# Tuning a minibinder to a Paeniclostridium response regulator

A tryptophan on a loop was the most distinctive residue of the binding site, offering a broad aromatic ring near a helix and a β-strand. It belonged to the target, a LytR/AlgR family response regulator transcription factor from Paeniclostridium, possibly represented here by a single domain. All structures and outcomes below were predicted, not measured.

Target sequence: MLKIAICEDEQSQRELVKNYINRSLLNKNYEIFEFKSGEELIANYPQKLDILFLDIQMEEINGMDTARTIRTFDNNVEIIFITGIWDYVQEGYEVRAYRYIIKPIGFDNFDSQLNLCIREIENKKKA

Starting binder, 64 residues: MKLRLMDIHFPKKDGKDYVELSLRDISNGDDKDELKGIYRLIFPANKKGFKFIRELLKELKKMQ

Modelled complex:
């Protein structure tokens, strides 16, 4: 069962991403965790998280600082940034992010990237 | 020409790391053909590559 987190402070964007996950994984077994801030995510971090959708533009700690913190205790989670800014390309590489998806997001691109990410996770489990 | 950054990913090829930018030509202002006008730019994931990427994306942002 896949464990998927969404960390985004804007409710409409969290619901959009959740909707896209539900549509993409219609017949799959998964669990979604939602967080409104990087602080909340870190404080309540799910065990054995597989995928994290993470917005960079959050007020208290931004998504890149959140990702850096996560990497101090979880080197395996696949981090997918969903963001309207692209000033952090090198930093995203350095935290070993899987991919950035630039807002506004369309379902076709989201679906394609999520399924490629899941395939990577499944391949790593069979190594 | 109007270009929109769609996504960024970090492929590995032959043991080397790269950064790939996917850009879409939106000059027509609609999405009649999603496969049309997509450009992929690939850079090495090193100091020189990231410097060029930062400069490129700065110029792209000015076009917004």
């Amino acid at each position: 069962m896949l464990k998927i987190a969404i960390c985004e402070d804007e409710q409409s964007q969290r619901e959009l991403v959740k909707n896209y996950i539900n549509r993409s994984l219609l017949n799959k077994n998964y669990e979604i965790f939602e967080f409104k801030s990087g602080e909340e995510l870190i404080a309540n971090y799910p065990q054995k998280l597989d995928i994290l959708f993470l917005d960079i533009q959050m007020e208290e700690i931004n998504g890149m600082d959140t990702a850096r913190t996560i990497r101090t205790f979880d080197n395996n989670v696949e981090i997918i940034f969903i963001t309207g800014i692209w000033d952090y390309v090198q930093e995203g590489y350095e935290v070993r992010a899987y991919r950035y998806i630039i807002k506004p997001i369309g379902f076709d691109n989201f679906d394609s990237q999520l399924n490629l990410c899941i395939r990577e996770i499944e391949n790593k489990k069979k190594a | 020409m109007k270009l929109r950054l769609m996504d960024i990913h970090f492929p590995k090829k032959d043991g080397k790391d790269y950064v790939e930018l996917s850009l879409r030509d939106i000059s027509n202002g609609d999405d009649k053909d999603e496969l049309k006008g997509i450009y992929r730019l690939i850079f090495p994931a090193n100091k020189k590559g990231f410097k060029f990427i930062r400069e490129l994306l700065k110029e792209l942002k000015k076009m917004q």

The binder's first strand paired with the target's strand, with Met6 and Ile8 making backbone hydrogen bonds to target Ile102 and Tyr100, respectively. The binder's helix lay against target Trp86, Val89, Gln90 and Tyr93, and its Lys61 formed a salt bridge with target Asp87. Each trial modified the best design so far, called the parent, and was compared with it.

## Trial 1

Changing binder Phe10 to Tyr and Leu57 to Ile appeared beneficial to predicted binding. In the loop after the first strand, Phe10 had rested against target Gly92, Tyr93, Ala97 and Tyr100. Tyrosine kept the first three contacts and added a hydrogen bond to the backbone of target Val89. In the helix, Ile57 met target Trp86 as leucine had.

Elsewhere, binder Gln64 reached Trp86, and Asp7 traded its salt bridge with target Arg99 for contact with Ile101. A hydroxyl anchoring the ring was a plausible source of the gain, though neither change was tested alone. Both were carried forward.

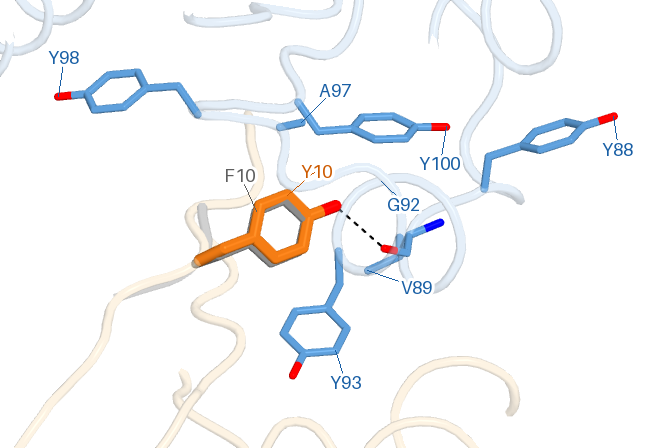
Binder Phe10 to Tyr, with the old side chain gray, the new one orange, and target residues including Val89, Gly92, Tyr93 and Ala97 blue. Dashes in these pictures mark polar contacts in a single prediction; the text follows the consensus of the predictions, so the two can differ.

## Trial 2

The computed effect of Met6 to Asn, Asp7 to Gln, Lys32 to Pro and Lys36 to Thr on binding was positive. On the strand, Asn6 preserved the backbone bond to target Ile102, while Gln7 stayed against Ile101 and hydrogen-bonded to target Asn109 instead of Gln113. Binder Arg4 gained contact with target Trp86.

Neither loop lysine had touched the target consistently, and nor did Thr36, but Pro32 settled against target Pro104, Ile105 and Gly106. Its compact, rigid ring may have suited this uncharged stretch better than a flexible lysine. All four changes entered the new parent.

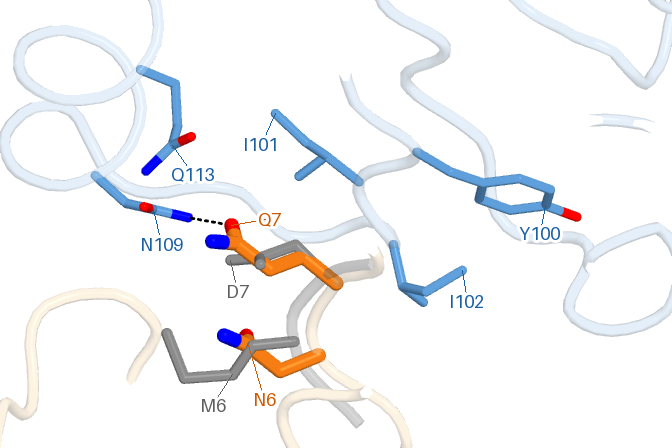
Binder Asp7 to Gln and Met6 to Asn, beside target Ile101, Ile102, Asn109 and Gln113.

## Trial 3

When the binder carried Leu5 to Trp and Asp33 to Phe, its predicted affinity fell sharply. In the parent, Leu5 on the strand touched both target Trp86 and Ile102, and Asp33 in a loop hydrogen-bonded to the backbone of target Phe107. The variant could not be placed reliably, leaving its contacts unknown. Tryptophan may have been too bulky, and phenylalanine, while removing a negative charge near target Asp108, offered no side-chain hydrogen bond. The parent was kept.

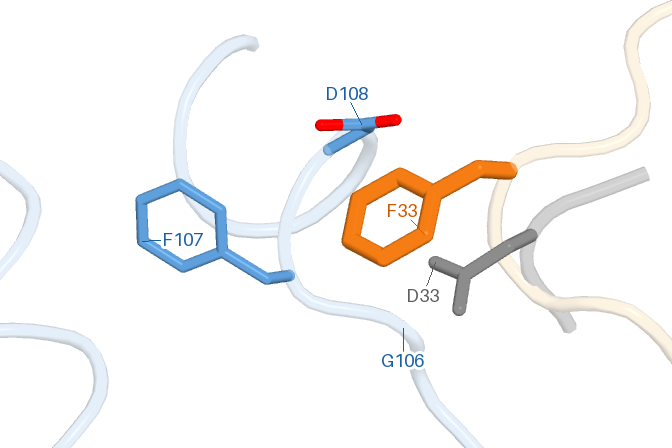
Binder Asp33 to Phe, laid onto the parent's pose beside target Gly106, Phe107 and Asp108.

## Trial 4

Together, Tyr10 to Gly, Asp17 to Phe, Asp30 to Gln and Leu60 to Lys appeared highly detrimental to modelled binding. No dependable complex emerged. The parent's loop residues Tyr10 and Asp17 had both touched target Tyr93, Asp30 had grazed Pro104, and Leu60 in the helix had leaned on Trp86. Losing the Tyr10 ring and the Asp17 hydrogen bond could have loosened the hold on Tyr93, but the other changes may also have contributed. None was retained.

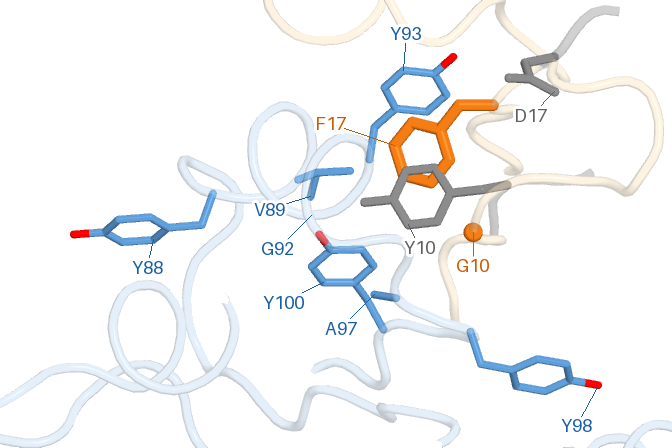
Binder Tyr10 to Gly and Asp17 to Phe, with target Val89, Gly92, Tyr93 and Ala97.

## Trial 5

The effect of Leu5 to Val and Ile8 to Ser on predicted binding was strongly negative. These strand positions had covered a hydrophobic surface, Leu5 on target Trp86 and Ile102, and Ile8 on Val89 and Tyr100. The variant had no convincing placement and was dropped. Both replacements were smaller, and serine was polar, suggesting that strand pairing needed support from nonpolar side chains.

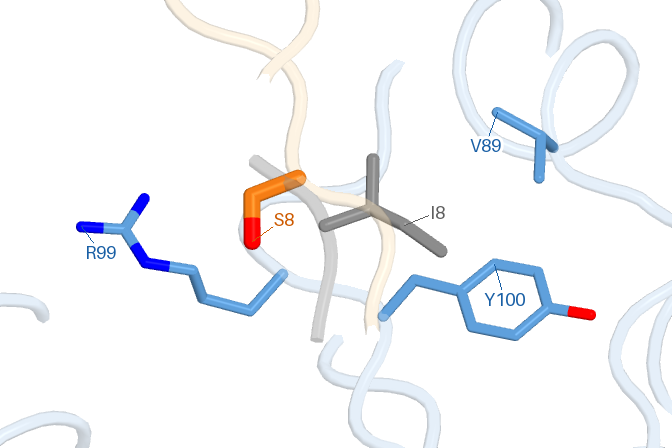
Binder Ile8 to Ser, superimposed on the parent's pose near target Val89, Arg99 and Tyr100.

## Trial 6

With Leu5 to Phe and Gln64 to Leu, the binder's expected affinity dropped steeply. Both original residues, one on the strand and one at the chain's end, had touched target Trp86. The new arrangement was too uncertain to interpret, but more hydrophobic material around that ring was evidently no guarantee of a better fit. The parent remained.

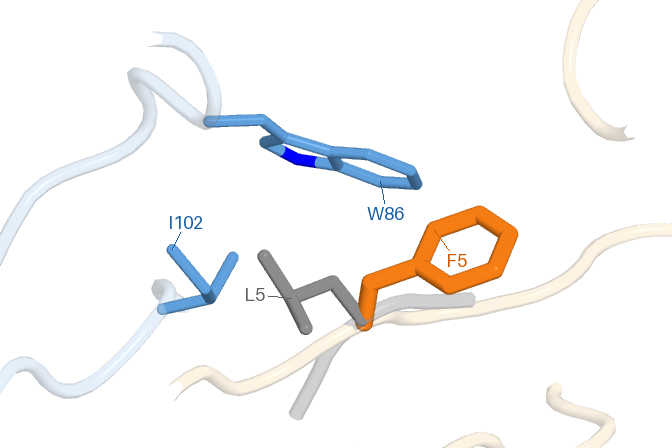
Binder Leu5 to Phe, laid onto the parent's pose with target Trp86 and Ile102.

## Trial 7

Changing Arg4 to Phe and Asn6 to Leu appeared detrimental to computed binding. Phe4 kept the contact with target Trp86, and Leu6 kept its backbone bond while adding contacts with Trp86 and Ile102. However, binder Leu5 lost those same two partners and met target Pro104 instead. This end of the strand seemed to have rearranged, perhaps at a cost greater than the new contacts repaid. Both changes were discarded.

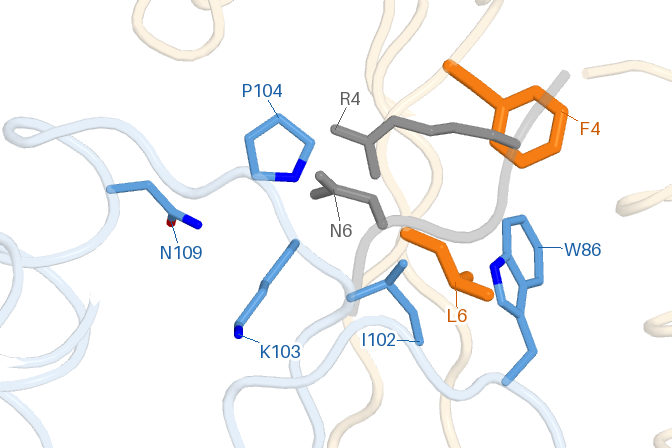
Binder Asn6 to Leu and Arg4 to Phe, near target Trp86, Ile102, Lys103 and Pro104.

## Trial 8

The predicted effect of Arg4 to Phe and Gln7 to His on binding was severely negative. Here Phe4 extended the strand's reach from target Trp86 to Ile102, Lys103 and Pro104 as well. His7 stayed on target Ile101 and touched Gln113, but lacked glutamine's hydrogen bond to Asn109. That loss may have mattered, although the contacts did not explain so large a decline. Neither change was kept.

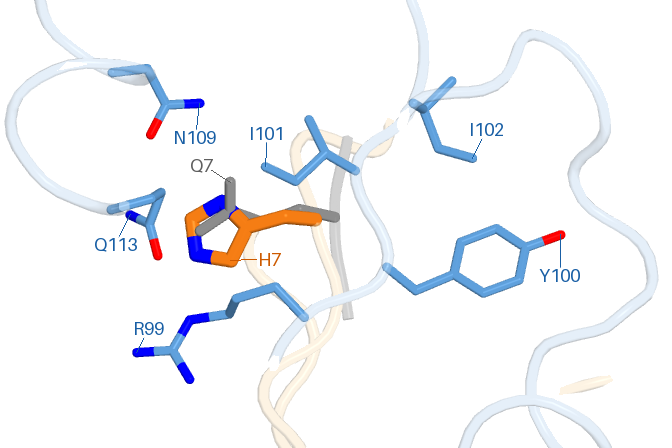
Binder Gln7 to His, with target Ile101, Asn109 and Gln113.

## Trial 9

Once the binder carried Tyr10 to Phe, Asp33 to His, Phe50 to Thr and Leu60 to Met, its modelled affinity was far lower. No trustworthy pose was found. In the parent, Tyr10 and Asp33 had hydrogen-bonded to the target's backbone, while the helix set Phe50 against target Gln90 and Tyr93, and Leu60 against Trp86. Removing a hydroxyl, a carboxylate and a large ring probably weakened several areas at once. The parent stood.

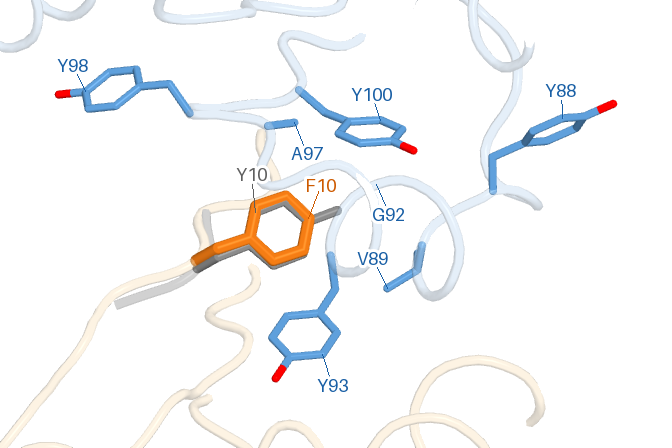
Binder Tyr10 to Phe, among target Val89, Gly92, Tyr93 and Ala97.

## Trial 10

Gln7 to Leu with Tyr10 to Met appeared very harmful to predicted binding. The variant's position on the target was unresolved. Both replacements could supply nonpolar surface, but neither side chain could reproduce the parent's hydrogen bonds, from Gln7 to target Asn109 and from Tyr10 to the Val89 backbone. This was a possible cause, and the pair was set aside.

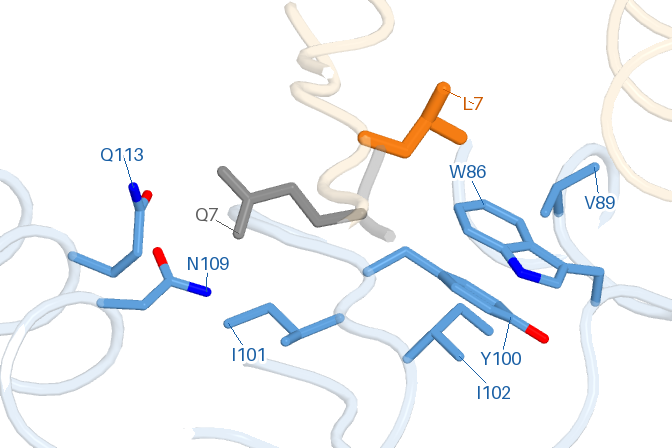
Binder Gln7 to Leu, near target Ile101, Ile102, Asn109 and Gln113.

## Trial 11

The effect of Leu5 to Tyr and Tyr10 to Phe on computed binding was strongly negative. Tyr5 touched target Trp86 but no longer Ile102, and binder Arg4 and Gln64 both lost Trp86. Phe10 retained the ring contacts without the bond to target Val89. An aromatic at position 5 may have disturbed its neighbours, though its share could not be separated from that of the missing hydroxyl. The parent was retained.

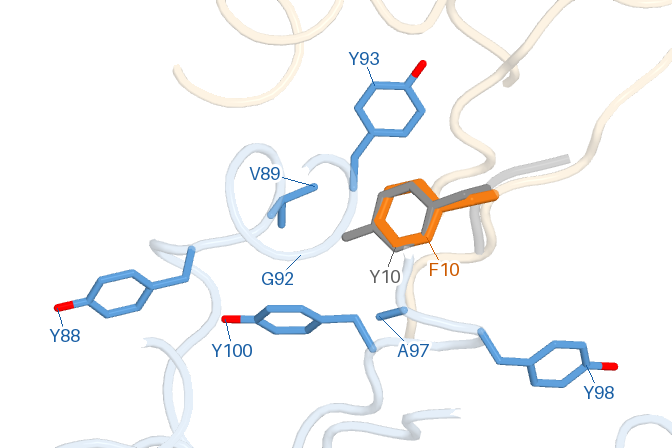
Binder Tyr10 to Phe, beside target Val89, Gly92, Tyr93 and Ala97.

## Trial 12

Given Leu5 to Phe, Ile8 to Phe, Leu60 to Met and Lys61 to Leu, the binder's predicted affinity fell greatly. Phe5 only brushed target Trp86 and Ile102. Phe8 preserved isoleucine's contacts, but binder Ile53 lost target Val89. Further along the helix, Met60 made no lasting contact, and Leu61 stayed on Trp86 without the salt bridge to target Asp87. The larger strand residues might have held the helix away from the target. All four changes were rejected.

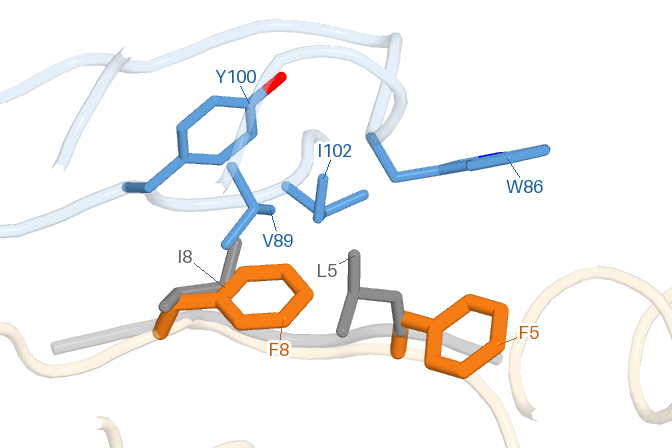
Binder Ile8 to Phe and Leu5 to Phe, with target Trp86, Val89, Tyr100 and Ile102.

## Trial 13

Ile8 to Thr and Leu60 to Ala together appeared highly detrimental to expected binding. The model gave no reliable placement. Threonine kept isoleucine's branching but was smaller and more polar, perhaps a poor match for target Val89 and Tyr100. Alanine was probably too short to replace leucine against target Trp86. Neither went forward.

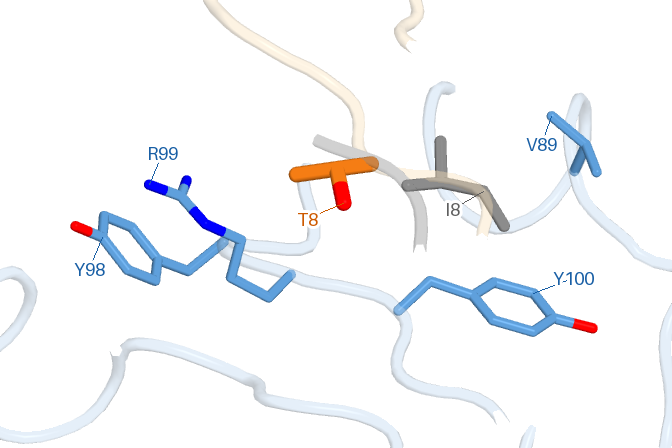
Binder Ile8 to Thr, overlaid on the parent's pose by target Val89, Arg99 and Tyr100.

## Trial 14

The modelled effect of Asp30 to Gly, Asp33 to Glu, Ala45 to Ile and Leu60 to Ile on binding was sharply negative. Gly30 gave up a faint contact with target Pro104. Glu33 kept the bond to target Phe107 and added Gly106, but remained near the like-charged Asp108. Ile45, in a loop, and Ile60 still met target Tyr93 and Trp86, respectively.

Although binder Tyr10 gained contacts, Asp17 lost both its packing and its hydrogen bond with Tyr93, possibly crowded out by the larger Ile45. The parent stayed.

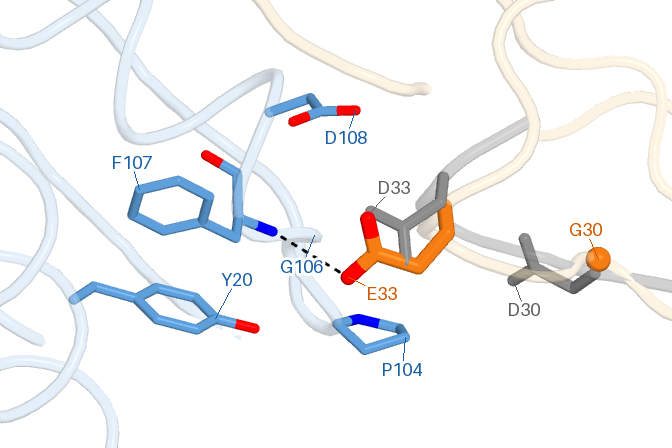
Binder Asp33 to Glu and Asp30 to Gly, near target Pro104, Gly106, Phe107 and Asp108.

## Trial 15

When the binder carried Leu5 to Val and Lys61 to Glu, its computed affinity plunged. The shorter Val5 reached target Trp86 but not Ile102. Glu61 scarcely met Trp86 and replaced the salt-bridge partner of target Asp87 with a potentially repulsive charge. Binder Leu60 and Gln64 also lost Trp86, suggesting that the helix end had pulled away. Both changes were dropped.

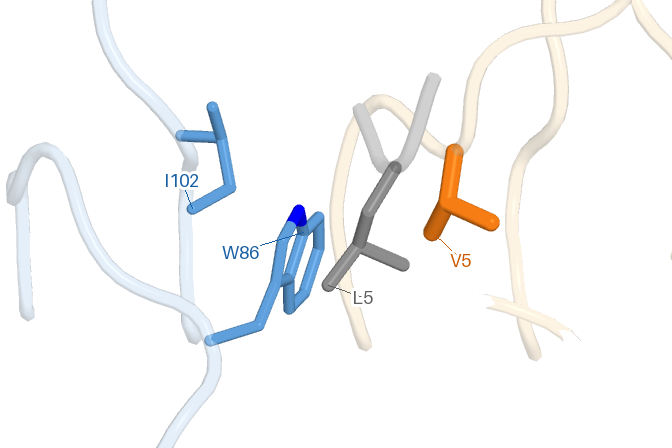
Binder Leu5 to Val, with target Trp86 and Ile102.

## Trial 16

Leu5 to Phe with Leu60 to Tyr appeared severely detrimental to predicted binding. Both new rings touched target Trp86, but position 5 lost Ile102, and binder Arg4 and Gln64 lost Trp86. The same losses had accompanied Tyr5, supporting the inference that a flat ring fitted here less well than branched leucine. Neither change was adopted.

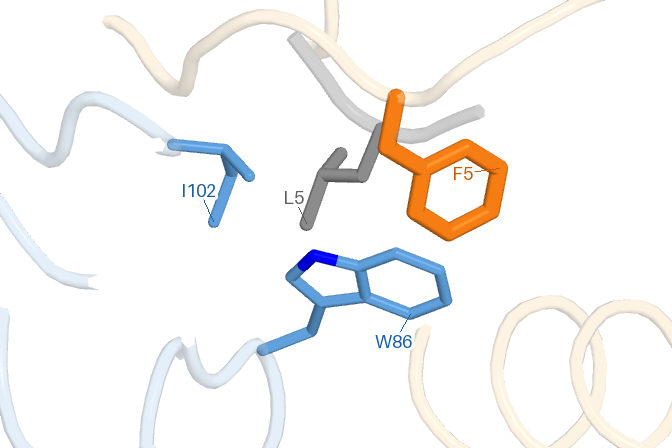
Binder Leu5 to Phe, beside target Trp86 and Ile102.

## What the predictions favored

The best design came from trial 2 and had a confidently modelled interface, with predicted binding far better than at the start. It carried Met6 to Asn, Asp7 to Gln, Phe10 to Tyr, Lys32 to Pro, Lys36 to Thr and Leu57 to Ile.

Final binder: MKLRLNQIHYPKKDGKDYVELSLRDISNGDDPDELTGIYRLIFPANKKGFKFIRELIKELKKMQ

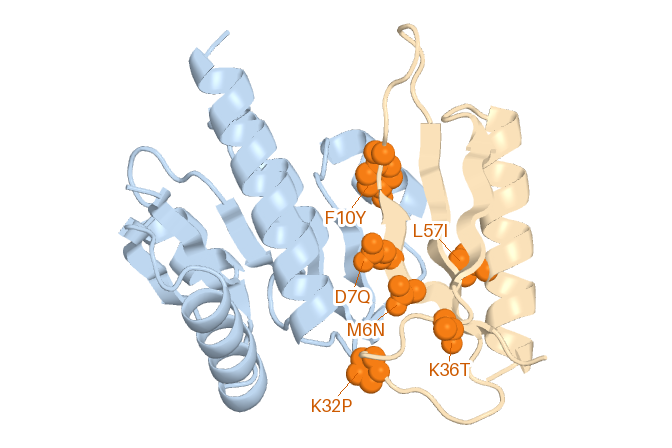
The whole final complex, with the target pale blue, the binder pale orange, and side chains that differ from the start as orange spheres.

Because changes always came in groups, preferences at single positions remained inferences. The predictions favored a binder strand paired with target Tyr100 and Ile102 and supported by medium-sized, branched nonpolar side chains: Leu5 spanning target Trp86 and Ile102, and Ile8 covering Val89 and Tyr100. They also favored aliphatic residues at binder positions 57 and 60 against Trp86, a positive charge at 61 for target Asp87, and proline at 32 against the target's Pro104 loop.

Around target Tyr93, the preferred binder had aromatic rings at 10 and 50, a small residue at 45 and a hydrogen-bonding Asp17. Further hydrogen bonds ran from binder Gln7 to target Asn109, and from Tyr10 and Asp33 to the target's backbone.

The predictions argued against combinations that made position 5 aromatic or shorter, made position 8 polar or bulky, placed phenylalanine at 4, replaced Leu60, or sacrificed these hydrogen bonds or the Lys61 salt bridge. Overall, they favored closely fitting side chains with polar partners over added hydrophobic bulk.